# Mutating a minibinder against a Glu/Leu/Phe/Val dehydrogenase

The starting design is a 68-residue minibinder whose three helices rest against a largely helical surface of a Glu/Leu/Phe/Val dehydrogenase from the TACK group.

Target sequence, possibly a single domain: MAQPDPFENATKQVNDACDVLGINDKGIRDYLIMPNRFLRVKVPVKMDDGKIRVFTGFRCQHNNDRGPYKGGIRYFDPEGGVKYMEREVMALSSWMTWKCAVVDIPLGGAKGGVFVNPKKEKLVMASLKD

Starting binder: QISPEEKEKIVEEFVKELAKKYKSGEMSLKDLVKSLAEKFGLDLEDPEEYFKNLKILIYMIILVLNIN

The two are predicted to dock like this:
């Protein structure tokens, strides 16, 4: 059974709110919905056995109008599929943008993800600075 | 001074109150939007603050529509 698309759900929530406000302008809706950037990155990790493993990571940068991006990293089980991970990261980044705006924190929303199961992999955190 | 956590709690409590009135039929959606805008000073006619106020209203409306 395919899971619901989390970014489609987040998009619907924004569109419903726009309907309530009487905002029909596609440009304003796209501004609210579309992330600024979606990045695929390599995540090299030196494992406990000394070997280097390279995992796939993603970072969605939703909006930075109010300041630097804020958001953490989530681990996604490979069995859940890459498309679901990408869509979930997009949805979470948008939620972070809304939350920061409402509490008046000068930050924009972002969220990262790494395609790995840390319980099945003995993960030693590598630097993400690069 | 009010912390971000206190602001979030104030917002959540007010939104829950309005959501109850909306779901009971006591308040229309237009009245709900007006109440949110007035309570939090969210003026969509202010061009300098338009996108900030828009984001805040969007979030609050999403919360109202998705609370039990």
């Amino acid at each position: 059974m395919a899971q619901p698309d989390p970014f489609e759900n987040a998009t619907k929530q924004v569109n419903d709110a726009c309907d309530v406000l009487g905002i029909n302008d596609k440009g304003i809706r796209d501004y609210l919905i579309m992330p600024n950037r979606f990045l695929r990155v390599k995540v090299p990790v030196k494992m406990d056995d000394g070997k280097i493993r390279v995992f796939t990571g993603f970072r969605c940068q939703h909006n930075n109008d109010r300041g630097p991006y804020k958001g953490g990293i989530r681990y996604f089980d490979p069995e859940g599929g890459v498309k679901y991970m990408e869509r979930e990261v997009m949805a979470l980044s948008s939620w972070m943008t809304w939350k920061c705006a409402v509490v008046d924190i000068p930050l924009g929303g972002a969220k990262g993800g790494v395609f790995v199961n840390p319980k099945k992999e003995k993960l030693v955190m590598a630097s993400l600075k690069d | 001074q009010i912390s971000p956590e206190e602001k979030e709690k104030i917002v959540e409590e007010f939104v829950k109150e309005l959501a109850k009135k909306y779901k009971s039929g006591e308040m229309s959606l237009k009245d709900l939007v007006k109440s949110l805008a007035e309570k939090f000073g969210l003026d969509l006619e202010d061009p300098e603050e338009y996108f900030k106020n828009l984001k805040i209203l969007i979030y609050m409306i999403i919360l109202v529509l998705n609370i039990n």

Binder helix 1 lies against target V102, V103 and I105, while helix 2 meets target V20 and L21. Helix 3 supplies most of the interface, reaching target A17, Y31, L32, W98 and the loop around D65. All structures and changes in binding here are a computer model's predictions, not measurements. Each round mutates the parent, meaning the best design so far.

## Round 1

What does K55R, in helix 3, do to the design?

Prediction: The variant is superior by the score and becomes the parent. Arginine keeps lysine's salt bridge to target D65 and its packing against W98, but gives up Y31 and T97. Its broader charged group may suit the aspartate, though binder L54 and I58 also repack and could contribute.

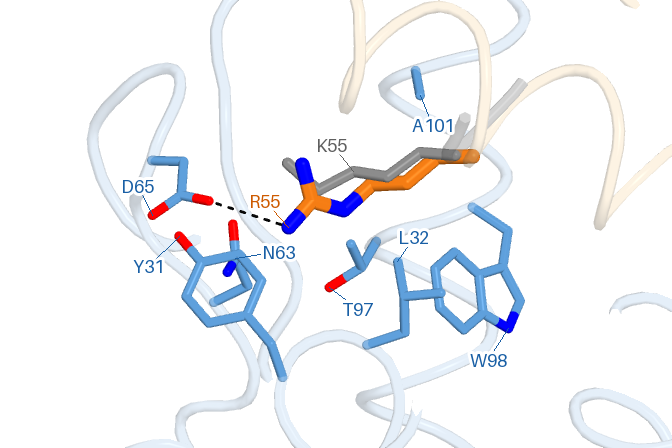
K55R near target Y31, D65 and W98, with the old side chain gray, the new one orange and target residues blue. These views use one predicted model apiece and draw its polar contacts as dashes; the text counts only contacts that most of the models share.

## Round 2

How do E8Q in helix 1 and F51Y and Y59M in helix 3 fare together?

Prediction: They are far inferior by the score, and the binder cannot be placed reliably. In the parent, E8 pairs with target K99, F51 meets target Y31, and Y59 lies against target W95, W98 and V102. Removing a ring beside the tryptophans may be costly, but no mutation is tested alone.

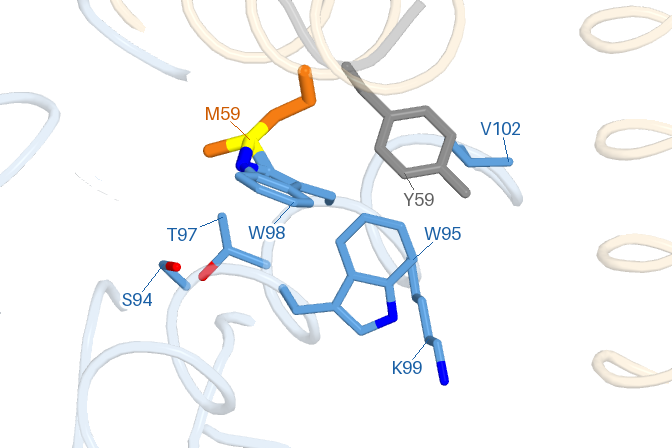
Y59M with target W95, W98 and V102.

## Round 3

Does moving a side-chain branch matter, as in I58L in helix 3?

Prediction: Yes, the score rates it inferior. Leucine retains target A17 and L32 while trading V14 for C18 and L21. Since the two side chains are equal in size, the fit of their shapes in this parent probably makes the difference.

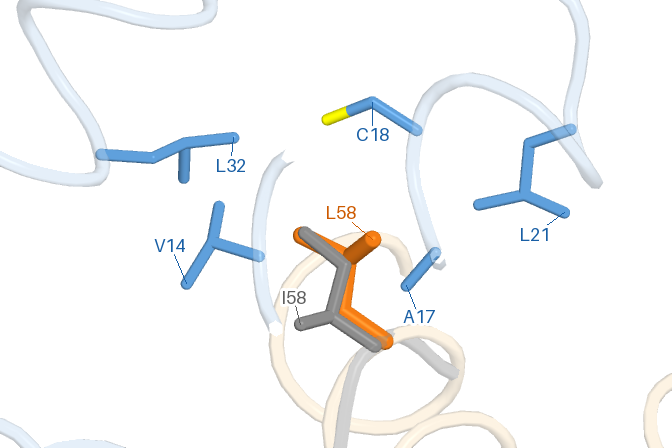
I58L among target V14, A17, C18, L21 and L32.

## Round 4

What follows from S24K, L36F and R55K, one in each helix?

Prediction: The score is about level, so the parent stays. Binder positions 24 and 36 make no lasting target contact before or after. The restored lysine hydrogen-bonds to target Y31 and N63 and packs more widely, which may offset its missing salt bridge to D65.

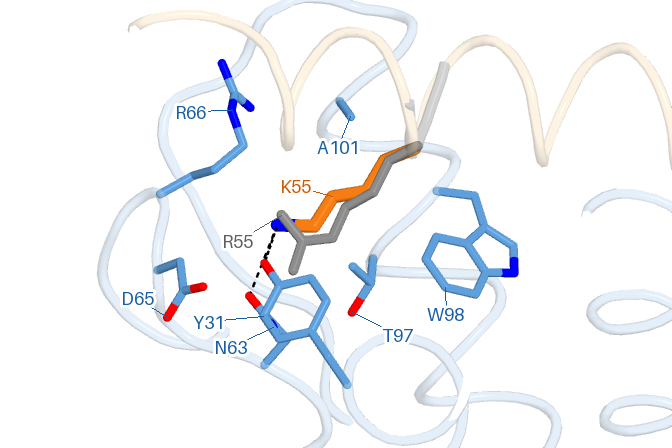
R55K beside target Y31, N63, D65 and W98.

## Round 5

What happens when helix 3 takes Y50F, F51M and I61V?

Prediction: The result is far inferior by the score, with no dependable binding arrangement. The parent's Y50 only grazes the target, but its F51 touches target Y31 and its I61 covers target A17, V20 and L21. Losing a ring and shortening a side chain may weaken both patches.

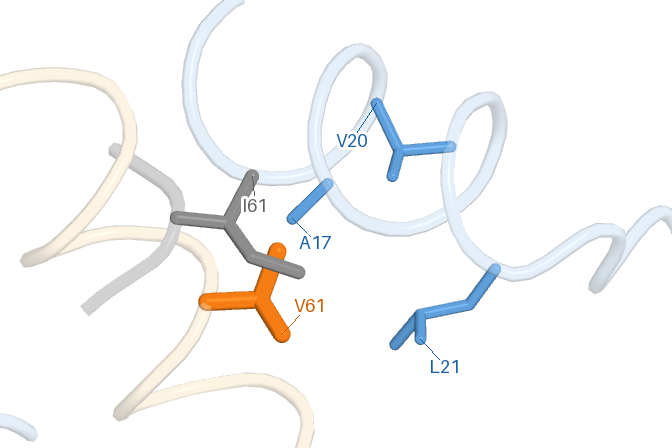
I61V facing target A17, V20 and L21.

## Round 6

How does K52Y, in helix 3, compare with the parent?

Prediction: By the score it is far inferior. Lysine forms a salt bridge with target D104, despite lying near the positive R66. Tyrosine rests against R66 and offers D104 a hydrogen bond instead. The lost charge or added bulk may outweigh the relief from repulsion, and the binder also loses contacts with target V14 and W95.

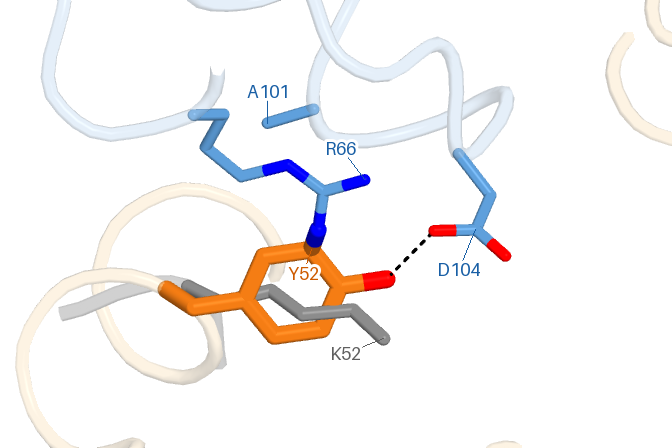
K52Y with target R66, A101 and D104.

## Round 7

What is the effect of I58V, which removes one carbon from a helix 3 side chain?

Prediction: This mutation is inferior by the score. Isoleucine spans target V14, A17 and L32, whereas valine reaches only L32, suggesting that it is too short for the pocket. Among other shifts, binder K52 loses its salt bridge to target D104.

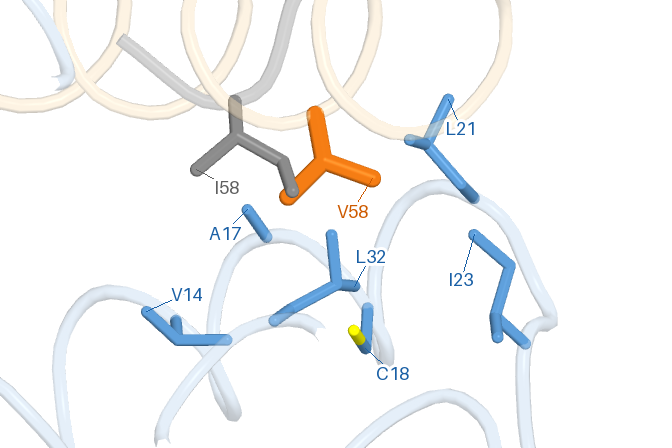
I58V near target V14, A17 and L32.

## Round 8

How does helix 2 respond to L29F?

Prediction: The design comes out inferior by the score. Both side chains lie against target V20, and binder L65 gains contact with target D16. These contacts do not explain the decline.

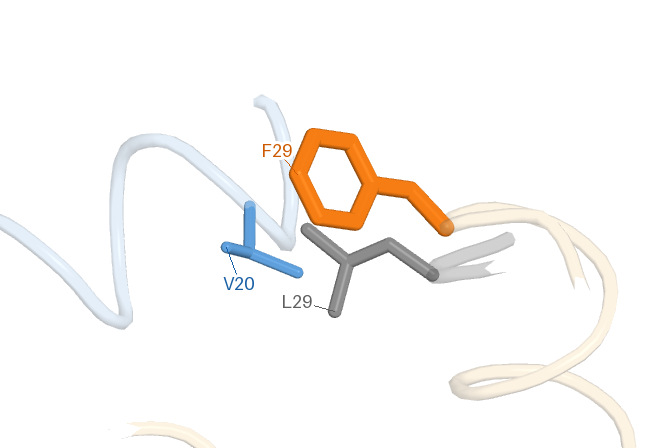
L29F beside target V20.

## Round 9

Where do F51Y, L54K and L63F, all in helix 3, leave the design?

Prediction: They leave it far inferior by the score, its position on the target uncertain. In the parent, L54 sits against target I23 and L32, F51 meets target Y31, and L63 has no stable partner. Lysine's charge in a hydrophobic patch is a plausible cause, although the other mutations may share the blame.

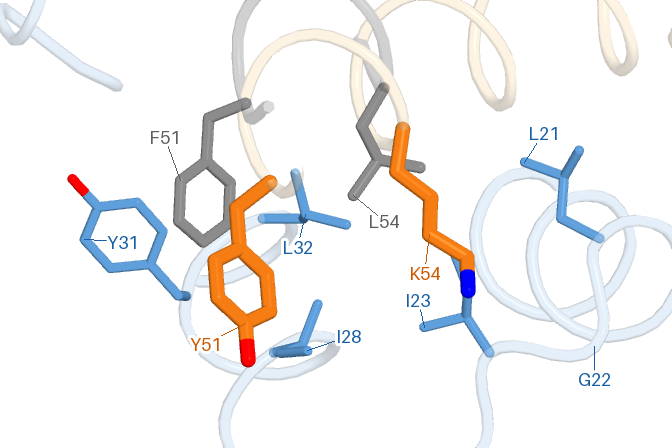
L54K and F51Y, overlaid on the parent's pose, near target I23, Y31 and L32.

## Round 10

What comes of reversing a charge in helix 1 with K7D?

Prediction: The score marks it as far inferior. Lysine lies along target V103, which the shorter aspartate hardly reaches. Binder P4 also loses target V103, and binder E8 loses its salt bridge to target K99. Lysine's long carbon chain probably matters, and aspartate might also be repelled by target D104.

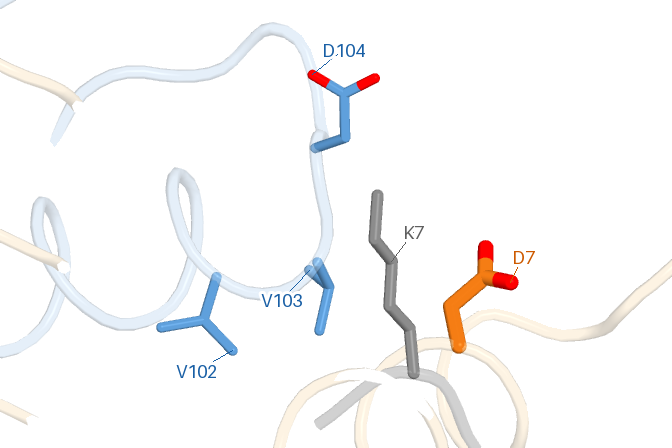
K7D with target V102, V103 and D104.

## Round 11

What does P4V change near the start of helix 1?

Prediction: It makes the design inferior by the score. Proline touches target V103 and I105, but valine keeps only I105, and binder K52 loses its pairing with target D104. Proline's rigid ring may help seat this end of the helix.

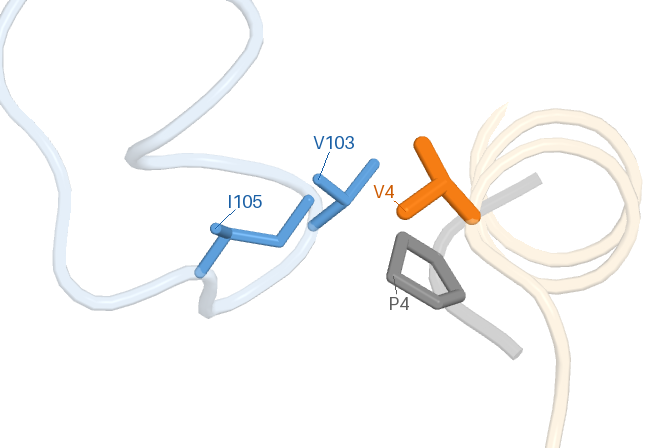
P4V next to target V103 and I105.

## Round 12

How does L63P, late in helix 3, turn out?

Prediction: It proves far inferior by the score, and no trustworthy complex emerges. Binder L63 has no consistent target contact, so the cause probably lies in the fold. Proline lacks the backbone hydrogen needed within a helix and could distort the stretch carrying binder Y59, I61 and I62.

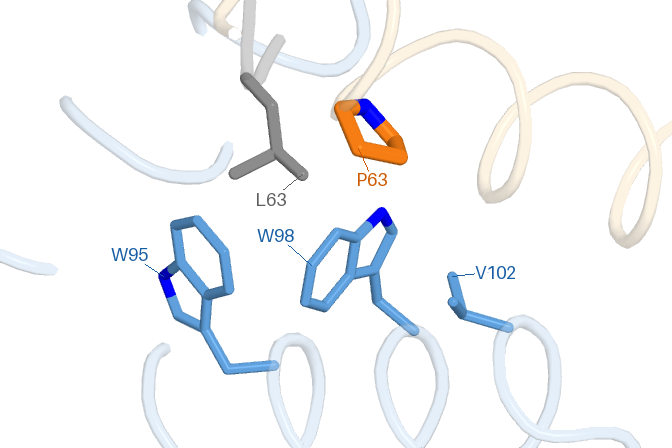
L63P with target W95, W98 and V102.

## Round 13

What results from combining Y50P, L63H and L65Q in helix 3?

Prediction: The combination is far inferior by the score and has no clear docking position. In the parent, Y50 brushes target I23 and I28, L65 brushes target D16 and V20, and L63 has no regular contact. With so little direct packing at stake, the proline or the polar replacements may be disturbing the binder itself.

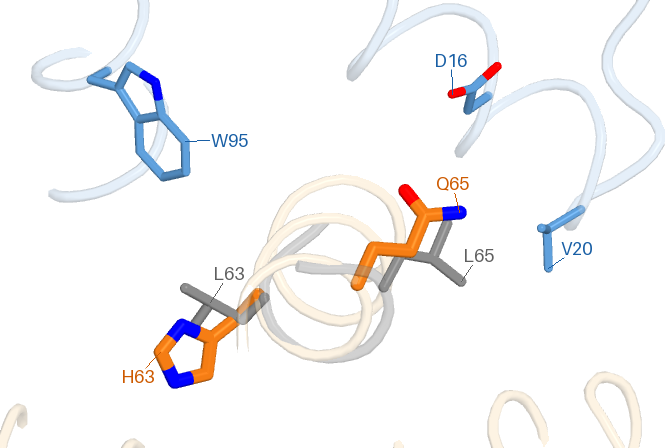
L65Q and L63H, overlaid on the parent's pose, near target D16, V20 and W95.

## Round 14

How does the design fare with E8Q in helix 1 and I56A in helix 3?

Prediction: It is superior by the score, and both mutations carry forward. Glutamine gives up the salt bridge to target K99 and only skims V103. Alanine keeps target V102 but loses A101. Binder K52 also no longer sits close to the like-charged target R66. A smaller residue at 56 might let the helix settle more comfortably, but neither mutation can be credited separately.

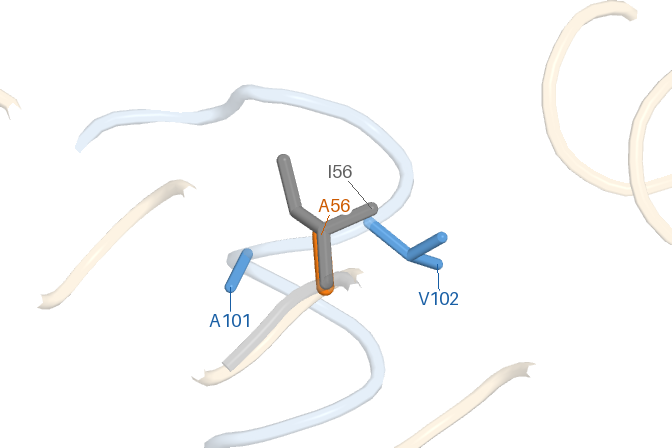
I56A beside target A101 and V102.

## Round 15

What do L29N in helix 2 and R55Q and I58L in helix 3 do together?

Prediction: They yield a new parent, superior by the score. Asparagine still touches target V20. Glutamine replaces the salt bridge with hydrogen bonds to target N63 and D65 while staying against W98. Leucine holds target V14, A17 and L32 and adds W98, and binder K52 gains a backbone hydrogen bond with target R66.

I58L alone loses target V14 and is inferior in round 3. Its fit may depend on its neighbours, or the other mutations may outweigh its cost.

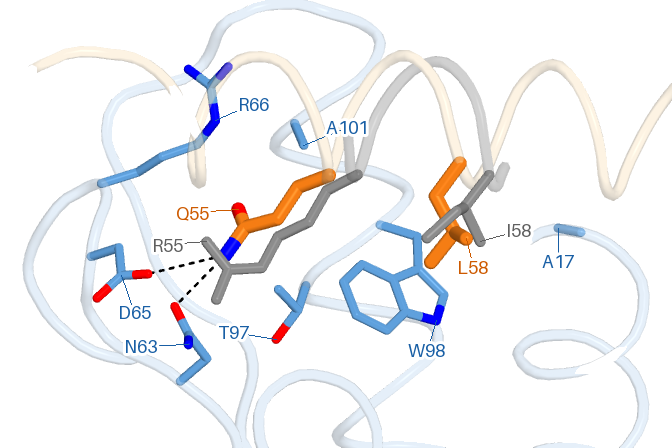
R55Q and I58L with target A17, N63, D65 and W98.

## Round 16

What is the outcome of P4I and V11F in helix 1 with L58F in helix 3?

Prediction: This set is far inferior by the score. Isoleucine at 4 loses target V103, as valine does in round 11. Both phenylalanines keep their predecessors' partners without adding any, while binder Q55 loses its hydrogen bond to target D65 and its packing on W98. Crowding by the rings is one possible reading.

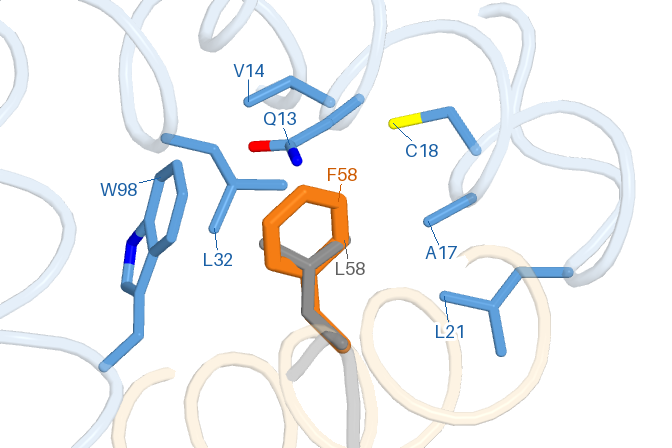
L58F among target V14, A17, L32 and W98.

## Round 17

How do L58M, I62S and N66Q in helix 3 compare with the parent?

Prediction: The score finds them superior, and all are kept. Methionine touches the same target residues as leucine: V14, A17, L32 and W98. Serine only grazes target Q13, where isoleucine packed, and position 66 remains marginal. Binder Q55 gains a hydrogen bond to target Y31 and loses the one to D65. A flexible methionine and a smaller neighbour may ease the fit, though their effects are not separated.

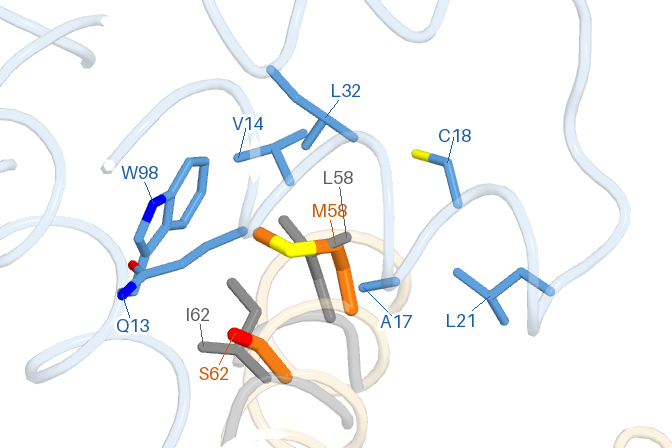
L58M and I62S near target Q13, V14, A17, L32 and W98.

## What this target wants from a binder

The best design comes from round 17 and is far superior to the start by the score, with a confidently predicted interface. It carries E8Q, L29N, K55Q, I56A, I58M, I62S and N66Q.

Final binder: QISPEEKQKIVEEFVKELAKKYKSGEMSNKDLVKSLAEKFGLDLEDPEEYFKNLQALMYMISLVLQIN

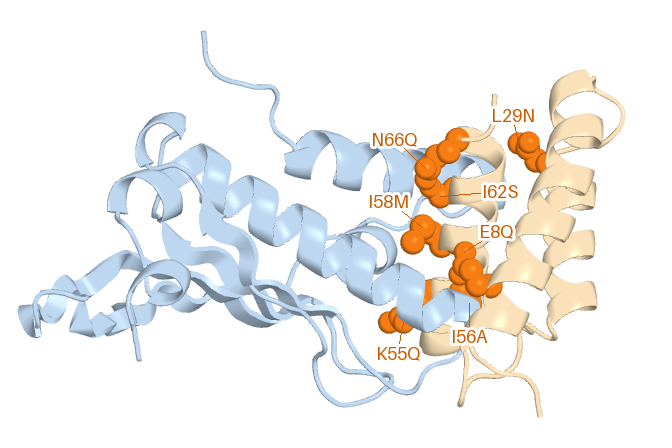
The whole final complex, with the target pale blue, the binder pale orange and side chains that differ from the start as orange spheres.

The predictions favor a hydrophobic face on helix 3. Binder position 58 suits a nonaromatic side chain long enough to span target V14, A17, L32 and W98, as methionine does. Around it, binder F51 meets target Y31, L54 meets target L32, Y59 meets target W98 and V102, and L57 and I61 cover target L21. Support for these surrounding residues comes from contacts and combined mutations only.

Near the target's loops, the predictions favor lysine at binder position 52 and a long hydrogen-bonding side chain at 55, where the final glutamine reaches target Y31, N63 and R66. On helix 1 they favor P4 and K7 against target V103. Small residues at binder positions 56 and 62 and neutral polar ones at 8 and 29 do well in the combinations tried.

The predictions disfavor valine at binder position 58, replacing P4, an acid at 7, aromatic rings at 29 or 52, and proline at 63. Less certainly, they also argue against a charge at 54 and bulky rings at 11 and 58.